# Exploring a minibinder for a Sordariales NTF2 domain-containing protein

Target sequence: MISSGSSHVVSAKSFVEWYYRQINENKPVASGYVNNNATYTKAGHPPADITINGRVVATPEEWDTMLKEQRAQHNTSSSSTLPIGRKPVRYDVDCFDVHVINADYRFAAPQRMIEQHAPTDGVRMMMALTVSGSVYFGASPRSTDDYVIKQHFNDVFILVPNWDVLEKPGARSGRKYLIASHKYRAY

Starting binder, 86 residues: KIKIEILSGNPGLTAAVFDKLYESSSDLKNLSKKEKKKLLKSIFKKASKEVKTNAKYAFAPIKKGKEKEYAKRLKKYILKFVFEED

Co-folded model of the target and the binder:
């Protein structure tokens, strides 16, 4: 039902799996934003445009702090602590939409990357990505039906190439695509 | 276990629909099934207009002839997973 051969779909799926796994494992996501990439910052790329439930957030580290505070808020209540094994916050992704905005992305690109990768190669892509799913508070690890609070969430990302990773394929410590814009809503 | 699949094939329409749904979200749980369907119809009408006229959603223009298909898939998702879990 979904084309598995499309480079942007594969890249988007890999990003989605990483992003929400980081959050669910209580690990930071700030390293995935253009703010923390020297190639982009030295070239003059603006900080990622981040909005969380209508609130402008200046840095991805602030978002990491907000996620940490969300976990702390739902780990302890005025009447009880969570039972053993329950997670204060769990994100479950249902689906995503992805579209290549610019297959010939060049901002801060090393000349070799431009020369070695035609636009049709699916390497130098600026992509729009939306992710939809649910966030559960106080949920059982065994069942999504056993929780305290459930919200539906939608994330919108604009992704741009990580030239440092793509140019040096032996480096595995970074994401192939970085976040240049991020809007999160939950209700 | 996360199940990931393409929802509608158009992130611009998806973003517009969820923006409008969020604007209406404070009372969703208090609405009847009939009222939720009426709200959803209104949301899709507004979002369809915004995708065509608002530069904020221009990053993924809707392919001619595909809007009904995209809307149908997105509406099915919202009814099943967003509204029915409430």
């Amino acid at each position: 039902m979904i084309s598995s051969g499309s480079s942007h779909v594969v890249s988007a799926k890999s990003f989605v799996e990483w992003y929400y796994r980081q959050i669910n494992e209580n690990k930071p996501v700030a390293s995935g934003y253009v703010n923390n990439n020297a190639t982009y910052t030295k070239a003059g790329h603006p900080p990622a445009d981040i909005t969380i439930n209508g609130r402008v957030v200046a840095t991805p580290e602030e978002w990491d702090t907000m996620l940490k505070e969300q976990r702390a808020q739902h780990n302890t209540s005025s009447s009880s602590t969570l039972p053993i094994g329950r997670k204060p916050v769990r994100y479950d992704v249902d689906c995503f939409d992805v579209h290549v905005i610019n297959a010939d992305y060049r901002f801060a690109a090393p000349q070799r990357m431009i020369e070695q990768h035609a636009p049709t190669d699916g390497v130098r892509m600026m992509m729009a990505l939306t992710v939809s799913g649910s966030v559960y508070f106080g949920a059982s690890p065994r069942s999504t039906d056993d929780y305290v609070i459930k919200q539906h969430f939608n994330d919108v990302f604009i992704l741009v190439p990580n030239w440092d990773v793509l140019e040096k394929p032996g480096a595995r410590s970074g994401r192939k695509y970085l976040i240049a814009s991020h809007k999160y809503r939950a209700y | 276990k996360i199940k990931i699949e393409i929802l509608s094939g158009n992130p611009g329409l998806t973003a517009a629909v969820f923006d409008k749904l969020y604007e209406s979200s404070s009372d969703l749980k208090n609405l009847s099934k009939k009222e939720k369907k009426k709200l959803l119809k209104s949301i899709f009408k507004k979002a369809s207009k915004e995708v065509k006229t608002n530069a904020k959603y221009a990053f993924a223009p809707i392919k001619k002839g595909k809007e009904k298909e995209y809307a149908k898939r997105l509406k099915k998702y919202i009814l099943k997973f967003v509204f029915e879990e409430d």

The site spans the target's β-sheet, including the stretch from V93 to H99 and a patch around H152, K183, R185 and Y187, and extends to a helix bearing V9, V16 and Y20. The binder lays its N-terminal loop along target F96, its first helix across Y187 and its third helix near D94. All structures and binding outcomes here come from computation, and none has been measured.

## F18->Q and K56->E

What do F18->Q in helix 1 and K56->E in a loop do? The variant is predicted to bind far better and becomes the parent sequence. Binder F18 rests against target H152 and N154, whereas Q18 keeps the N154 contact and hydrogen-bonds to S132 and Y187. Binder K56 faces a like charge, target K183, with which E56 forms a salt bridge. Both replacements plausibly improve the polar match, though neither is tested alone.

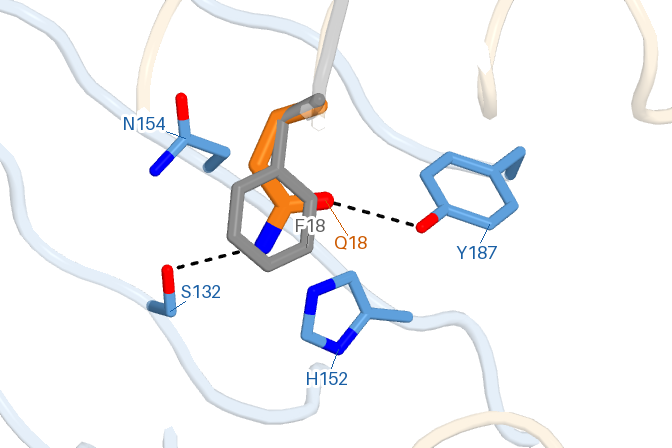
F18->Q, with the old side chain gray, the new one orange, and target S132, H152, N154 and Y187 blue. Only one of the repeated predictions is pictured each time, with dashes for its possible hydrogen bonds; the text counts only contacts that most of the models share.

## Q18->M and D19->T

How does helix 1 take Q18->M and D19->T? The pair is predicted to be very harmful. Methionine still touches target N154 but lacks the amide that bonds to S132 and Y187. T19 hydrogen-bonds to target R185 but, being neutral, gives up the salt bridges to K183 and R185. Either polar loss could contribute.

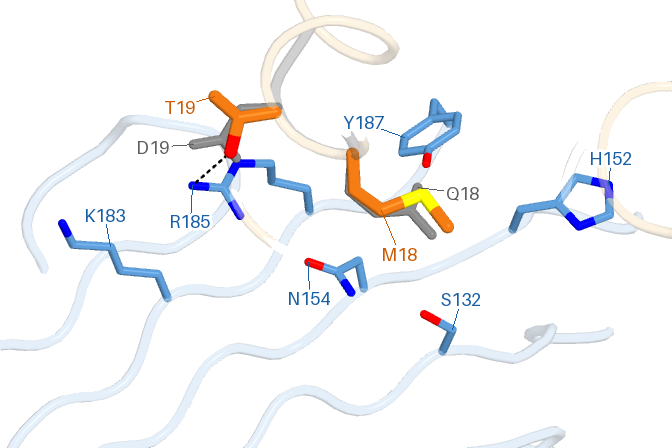
Q18->M and D19->T near target S132, K183, R185 and Y187.

## I6->K, L7->N, F81->S and E85->F

What follows from I6->K, L7->N, F81->S and E85->F? They are predicted to be harmless, with no real gain, so the parent sequence stays. In the binder's loop, K6 loosens the packing on target V9 and F96, and N7 loses backbone hydrogen bonds to F96 and D97. Binder positions 81 and 85 contribute little contact either way. The contacts do not explain why the loop's losses are tolerated.

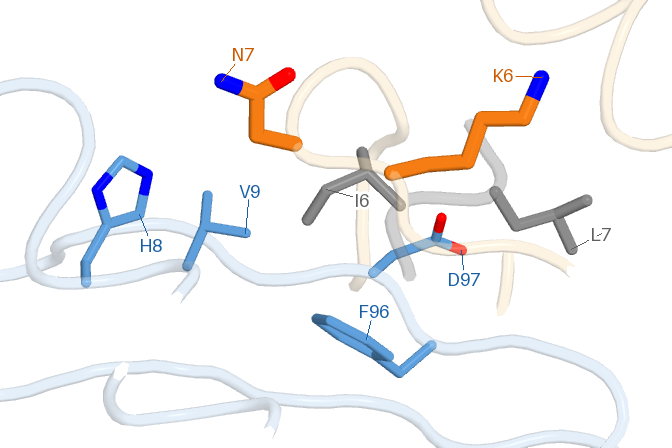
L7->N and I6->K near target V9, F96 and D97, with the old binder overlaid on the new pose.

## L7->E, Q18->L, L28->A and Y77->A

How do L7->E, Q18->L, L28->A and Y77->A fare? They are predicted to destabilize the complex greatly. L18 cannot reproduce glutamine's hydrogen bonds, A28 no longer reaches target Y187, and A77 in helix 3 abandons target D94, C95 and S132. E7 trades its backbone pairing for a hydrogen bond to target H8. Since position 7 has already tolerated losing that pairing, the helix replacements seem likelier causes.

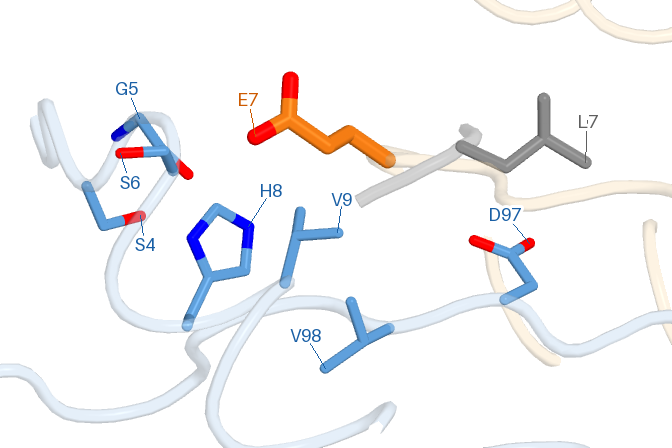
L7->E near target H8, V9 and D97, with the old binder overlaid on the new pose.

## I6->Y and S8->E

What happens with I6->Y and S8->E in the N-terminal loop? This variant is predicted to bind better and is the new parent sequence. Y6 keeps isoleucine's contacts with target V9 and F96, while E8 loses serine's hydrogen bonds to D97. Nearby, binder I4 takes over from I2 against target V93 and F96, and binder E5 pairs its backbone with target D94. The broader aromatic surface or the resettled loop may account for the gain.

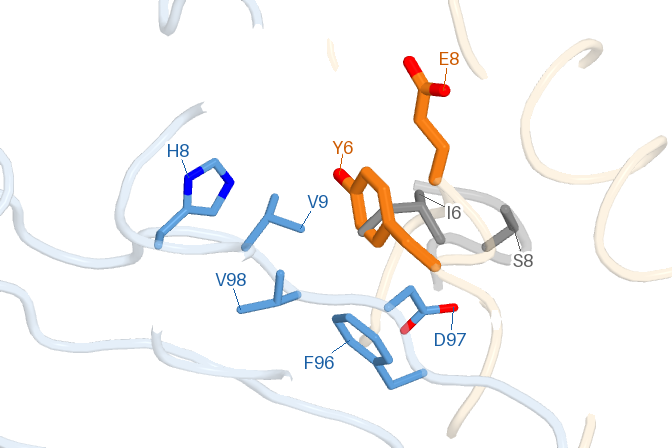
I6->Y and S8->E beside target V9, F96 and D97.

## P11->N, D19->T, F81->R and V82->S

What comes of P11->N, D19->T, F81->R and V82->S? The set is predicted to be very harmful, and no reliable binding arrangement emerges. In the parent sequence, P11 nestles against target D97 to H99, D19 pairs with target K183 and R185, and V82 touches target H152 and Y187, while F81 only grazes the surface. Lost packing and charge pairing are plausible causes.

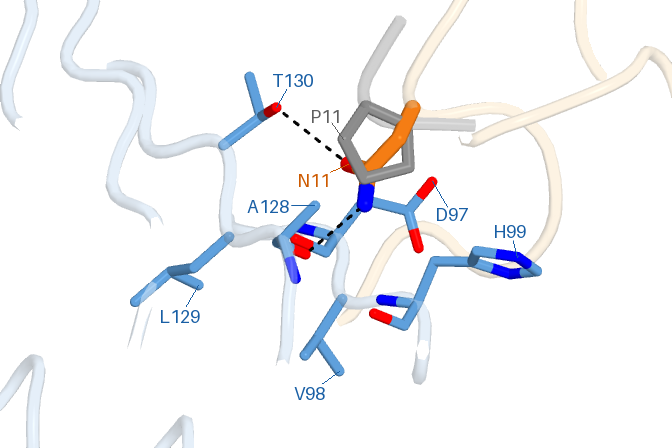
P11->N with target D97, H99, A128 and T130.

## I4->A, L7->Q, E69->K and F81->K

Where do I4->A, L7->Q, E69->K and F81->K lead? Together they are predicted to stabilize the complex, and all enter the parent sequence. In helix 3, K81 turns a glancing contact with target D94 into a salt bridge, while position 69 stays off the interface. Q7 preserves backbone pairing with target F96. The smaller A4 still touches target V16 and F96 and may leave room for binder I2, which now reaches target E17, Y20 and V93. No single replacement can be credited.

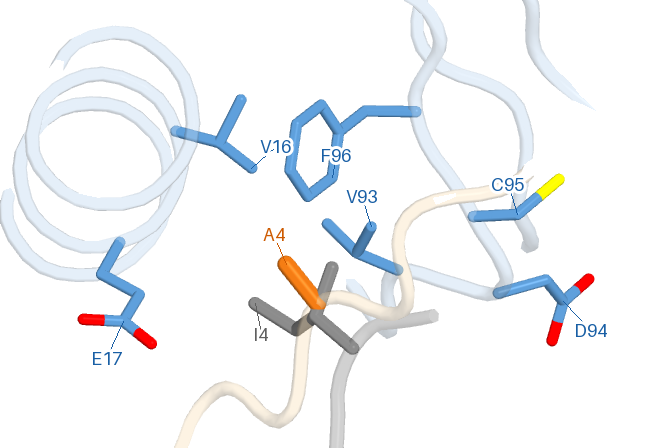
I4->A beside target V16, V93 and F96.

## L28->K and Y77->I

What is the effect of L28->K and Y77->I? Predicted binding is far worse. K28 retains leucine's contact with target Y187. I77, however, loses tyrosine's packing on target D94, C95 and S132 and its hydrogen bonds to D94 and the G133 backbone. Isoleucine's shorter reach and lack of a hydroxyl are the likelier explanation.

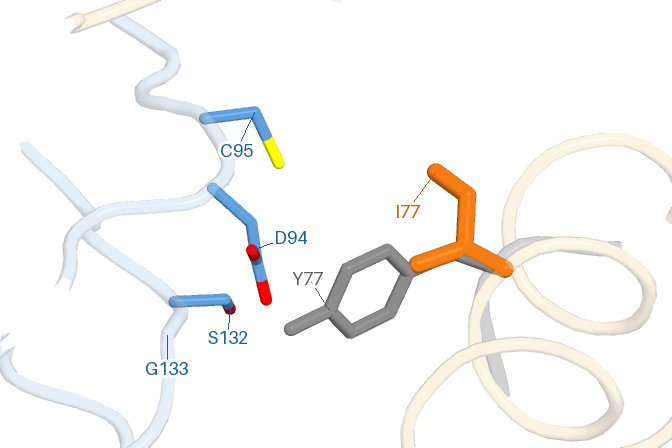
Y77->I with target D94, C95, S132 and G133.

## E5->Y, Q18->Y, V82->W and E84->D

How does the complex respond to E5->Y, Q18->Y, V82->W and E84->D? The combination is predicted to be harmful. Y5 adds contacts with target D94 and C95, and Y18 hydrogen-bonds to target H152 instead of Y187. But W82 loses valine's packing on target H152 and Y187, and the shorter D84 loses the salt bridge to target K150. Those losses may outweigh the additions.

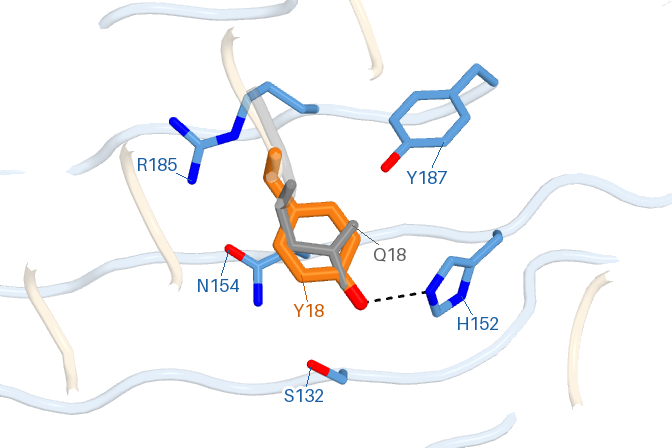
Q18->Y among target H152, N154, R185 and Y187.

## G9->L, P11->L, Y22->V and Y77->S

What do G9->L, P11->L, Y22->V and Y77->S bring? The variant is predicted to bind far worse, and its placement is uncertain. In the parent sequence, G9 and P11 sit by target H99, Y22 covers target N53 and R185 to Y187, and Y77 bonds to target D94. Shrinking both tyrosines probably removes packing, while replacing glycine and proline may distort the entry into helix 1.

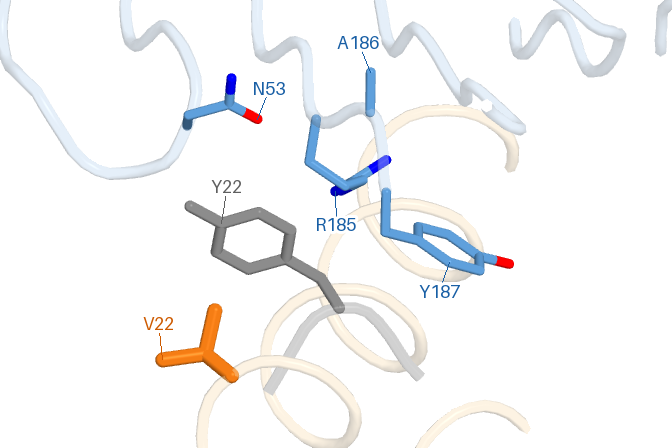
Y22->V near target N53, R185 and Y187, with the variant overlaid on the earlier pose.

## E8->R and S25->Q

What about E8->R in the loop and S25->Q in helix 1? They are predicted to destabilize the complex strongly. E8 only brushes target D97 and H99, and S25 lies against target Y187. Neither new residue holds a lasting contact, and the binder shifts. Glutamine may crowd Y187, or the charge reversal may disturb the loop, but the contacts leave this open.

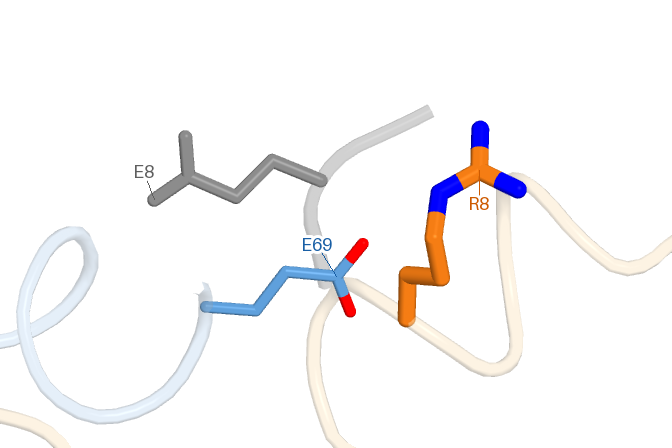
E8->R and target E69, with the old binder overlaid on the new pose.

## Y77->Q and V82->Y

How does helix 3 take Y77->Q with V82->Y? This variant is predicted to bind worse. Q77 merely skims target D94 and C95. Y82 supplies a hydrogen bond to target D94 and keeps H152, but both it and binder Y22 lose contact with target Y187. The relocated tyrosine seems to compensate only in part.

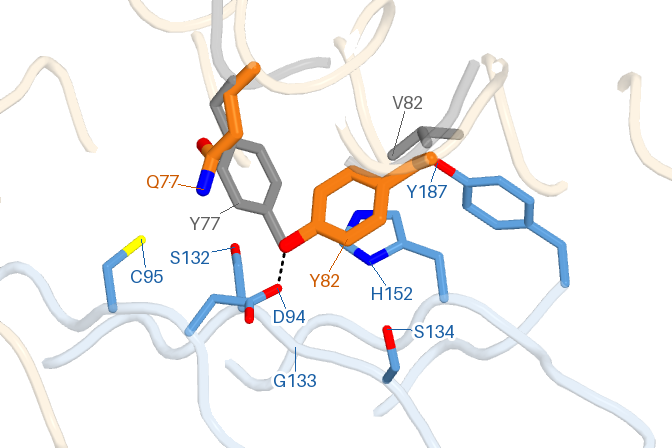
V82->Y and Y77->Q near target D94, C95, H152 and Y187.

## I2->T, E5->M, L21->Y and Y22->V

What results from I2->T, E5->M, L21->Y and Y22->V? They are predicted to be very harmful, leaving no trustworthy model of the complex. Beforehand, binder I2 leans on target E17, Y20 and V93, E5 pairs with the target F96 backbone, and L21 and Y22 both meet target Y187. Y22->V recurs in a large setback, which makes it a suspect without isolating it.

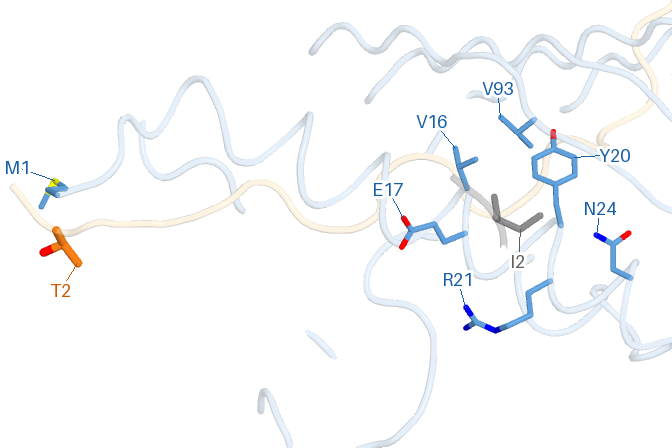
I2->T near target E17, Y20 and V93, with the variant overlaid on the earlier pose.

## A4->T and Y22->F

How do A4->T and Y22->F compare with the parent sequence? Binding is predicted to be far worse, with no dependable placement. Phenylalanine keeps the ring of Y22 but lacks the hydroxyl for bonding to the target N53 backbone. That bond may matter, although branched, polar threonine could also fit poorly where A4 meets target V16 and F96.

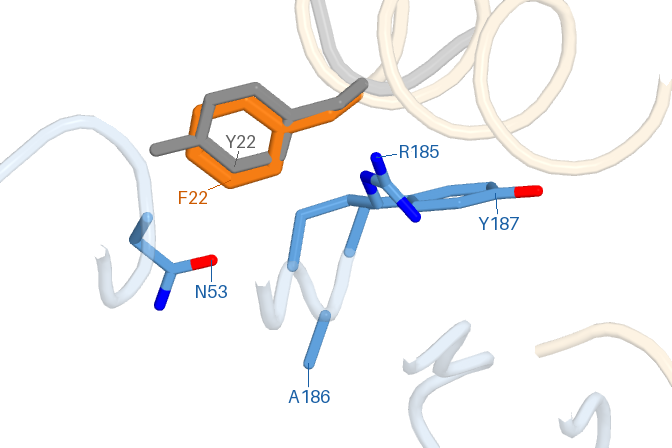
Y22->F near target N53, R185 and Y187, with the variant overlaid on the earlier pose.

## I2->M, Q7->K, P11->K and E56->P

What happens with I2->M, Q7->K, P11->K and E56->P? The set is predicted to destabilize the complex severely. The binder docks differently: K7 leaves target C95 and F96 for P46, and K11 leaves target H99 for D49. M2 makes no lasting contact, and P56 forfeits the salt bridge to target K183. With so much rearranged, the cause cannot be singled out.

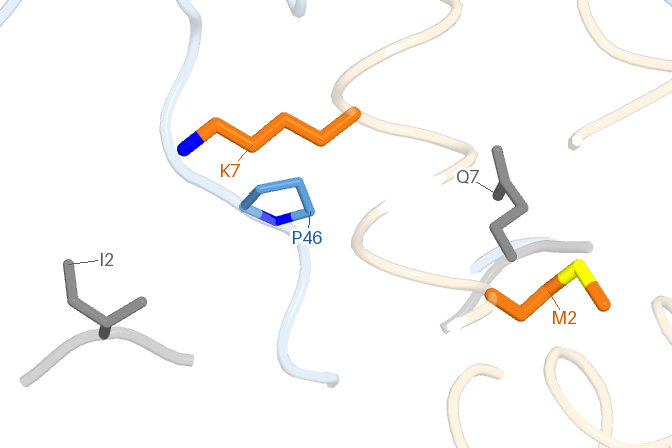
I2->M and Q7->K with target P46, the old binder overlaid on the new pose.

## The resulting design

The best design is the variant that introduces I4->A, L7->Q, E69->K and F81->K, and it also carries F18->Q, K56->E, I6->Y and S8->E. It is predicted to bind far better than the starting binder, with a confidently modelled interface.

Final sequence: KIKAEYQEGNPGLTAAVQDKLYESSSDLKNLSKKEKKKLLKSIFKKASKEVKTNAEYAFAPIKKGKEKKYAKRLKKYILKKVFEED

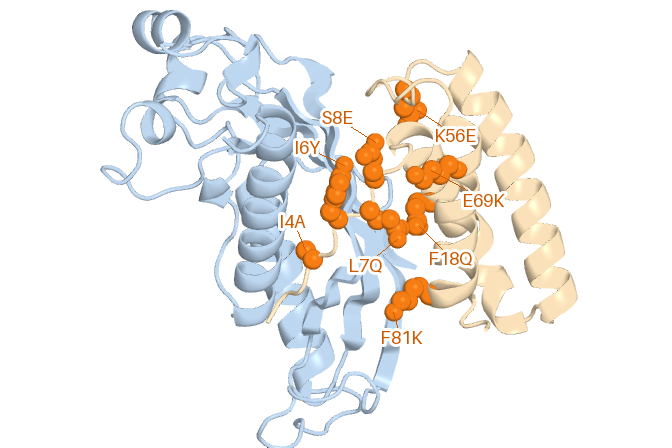
The final complex, with the target pale blue, the binder pale orange and side chains that differ from the start as orange spheres.

## What this target wants

Because replacements come in groups, these preferences are inferences. The predictions favor complementary charges: binder D19 and E56 by target K183, with D19 also reaching R185, binder K81 by target D94, and binder E84 by target K150.

They favor tyrosines at binder positions 22 and 77, each combining ring packing with hydrogen bonding, and glutamine at 18 over the nonpolar or aromatic alternatives tried. Binder L21, the small S25, L28 and the compact V82 complete the packing around target Y187.

In the binder's N-terminal loop, the predictions favor hydrophobic I2, small A4 and aromatic Y6, with backbone pairing to target F96, and then G9 and P11 beside target H99. Positions 6, 7 and 81 accept varied side chains. The changes to avoid, as modelled, are replacing Y22, Y77 or P11, neutralizing D19, and putting a bulky aromatic residue at 82.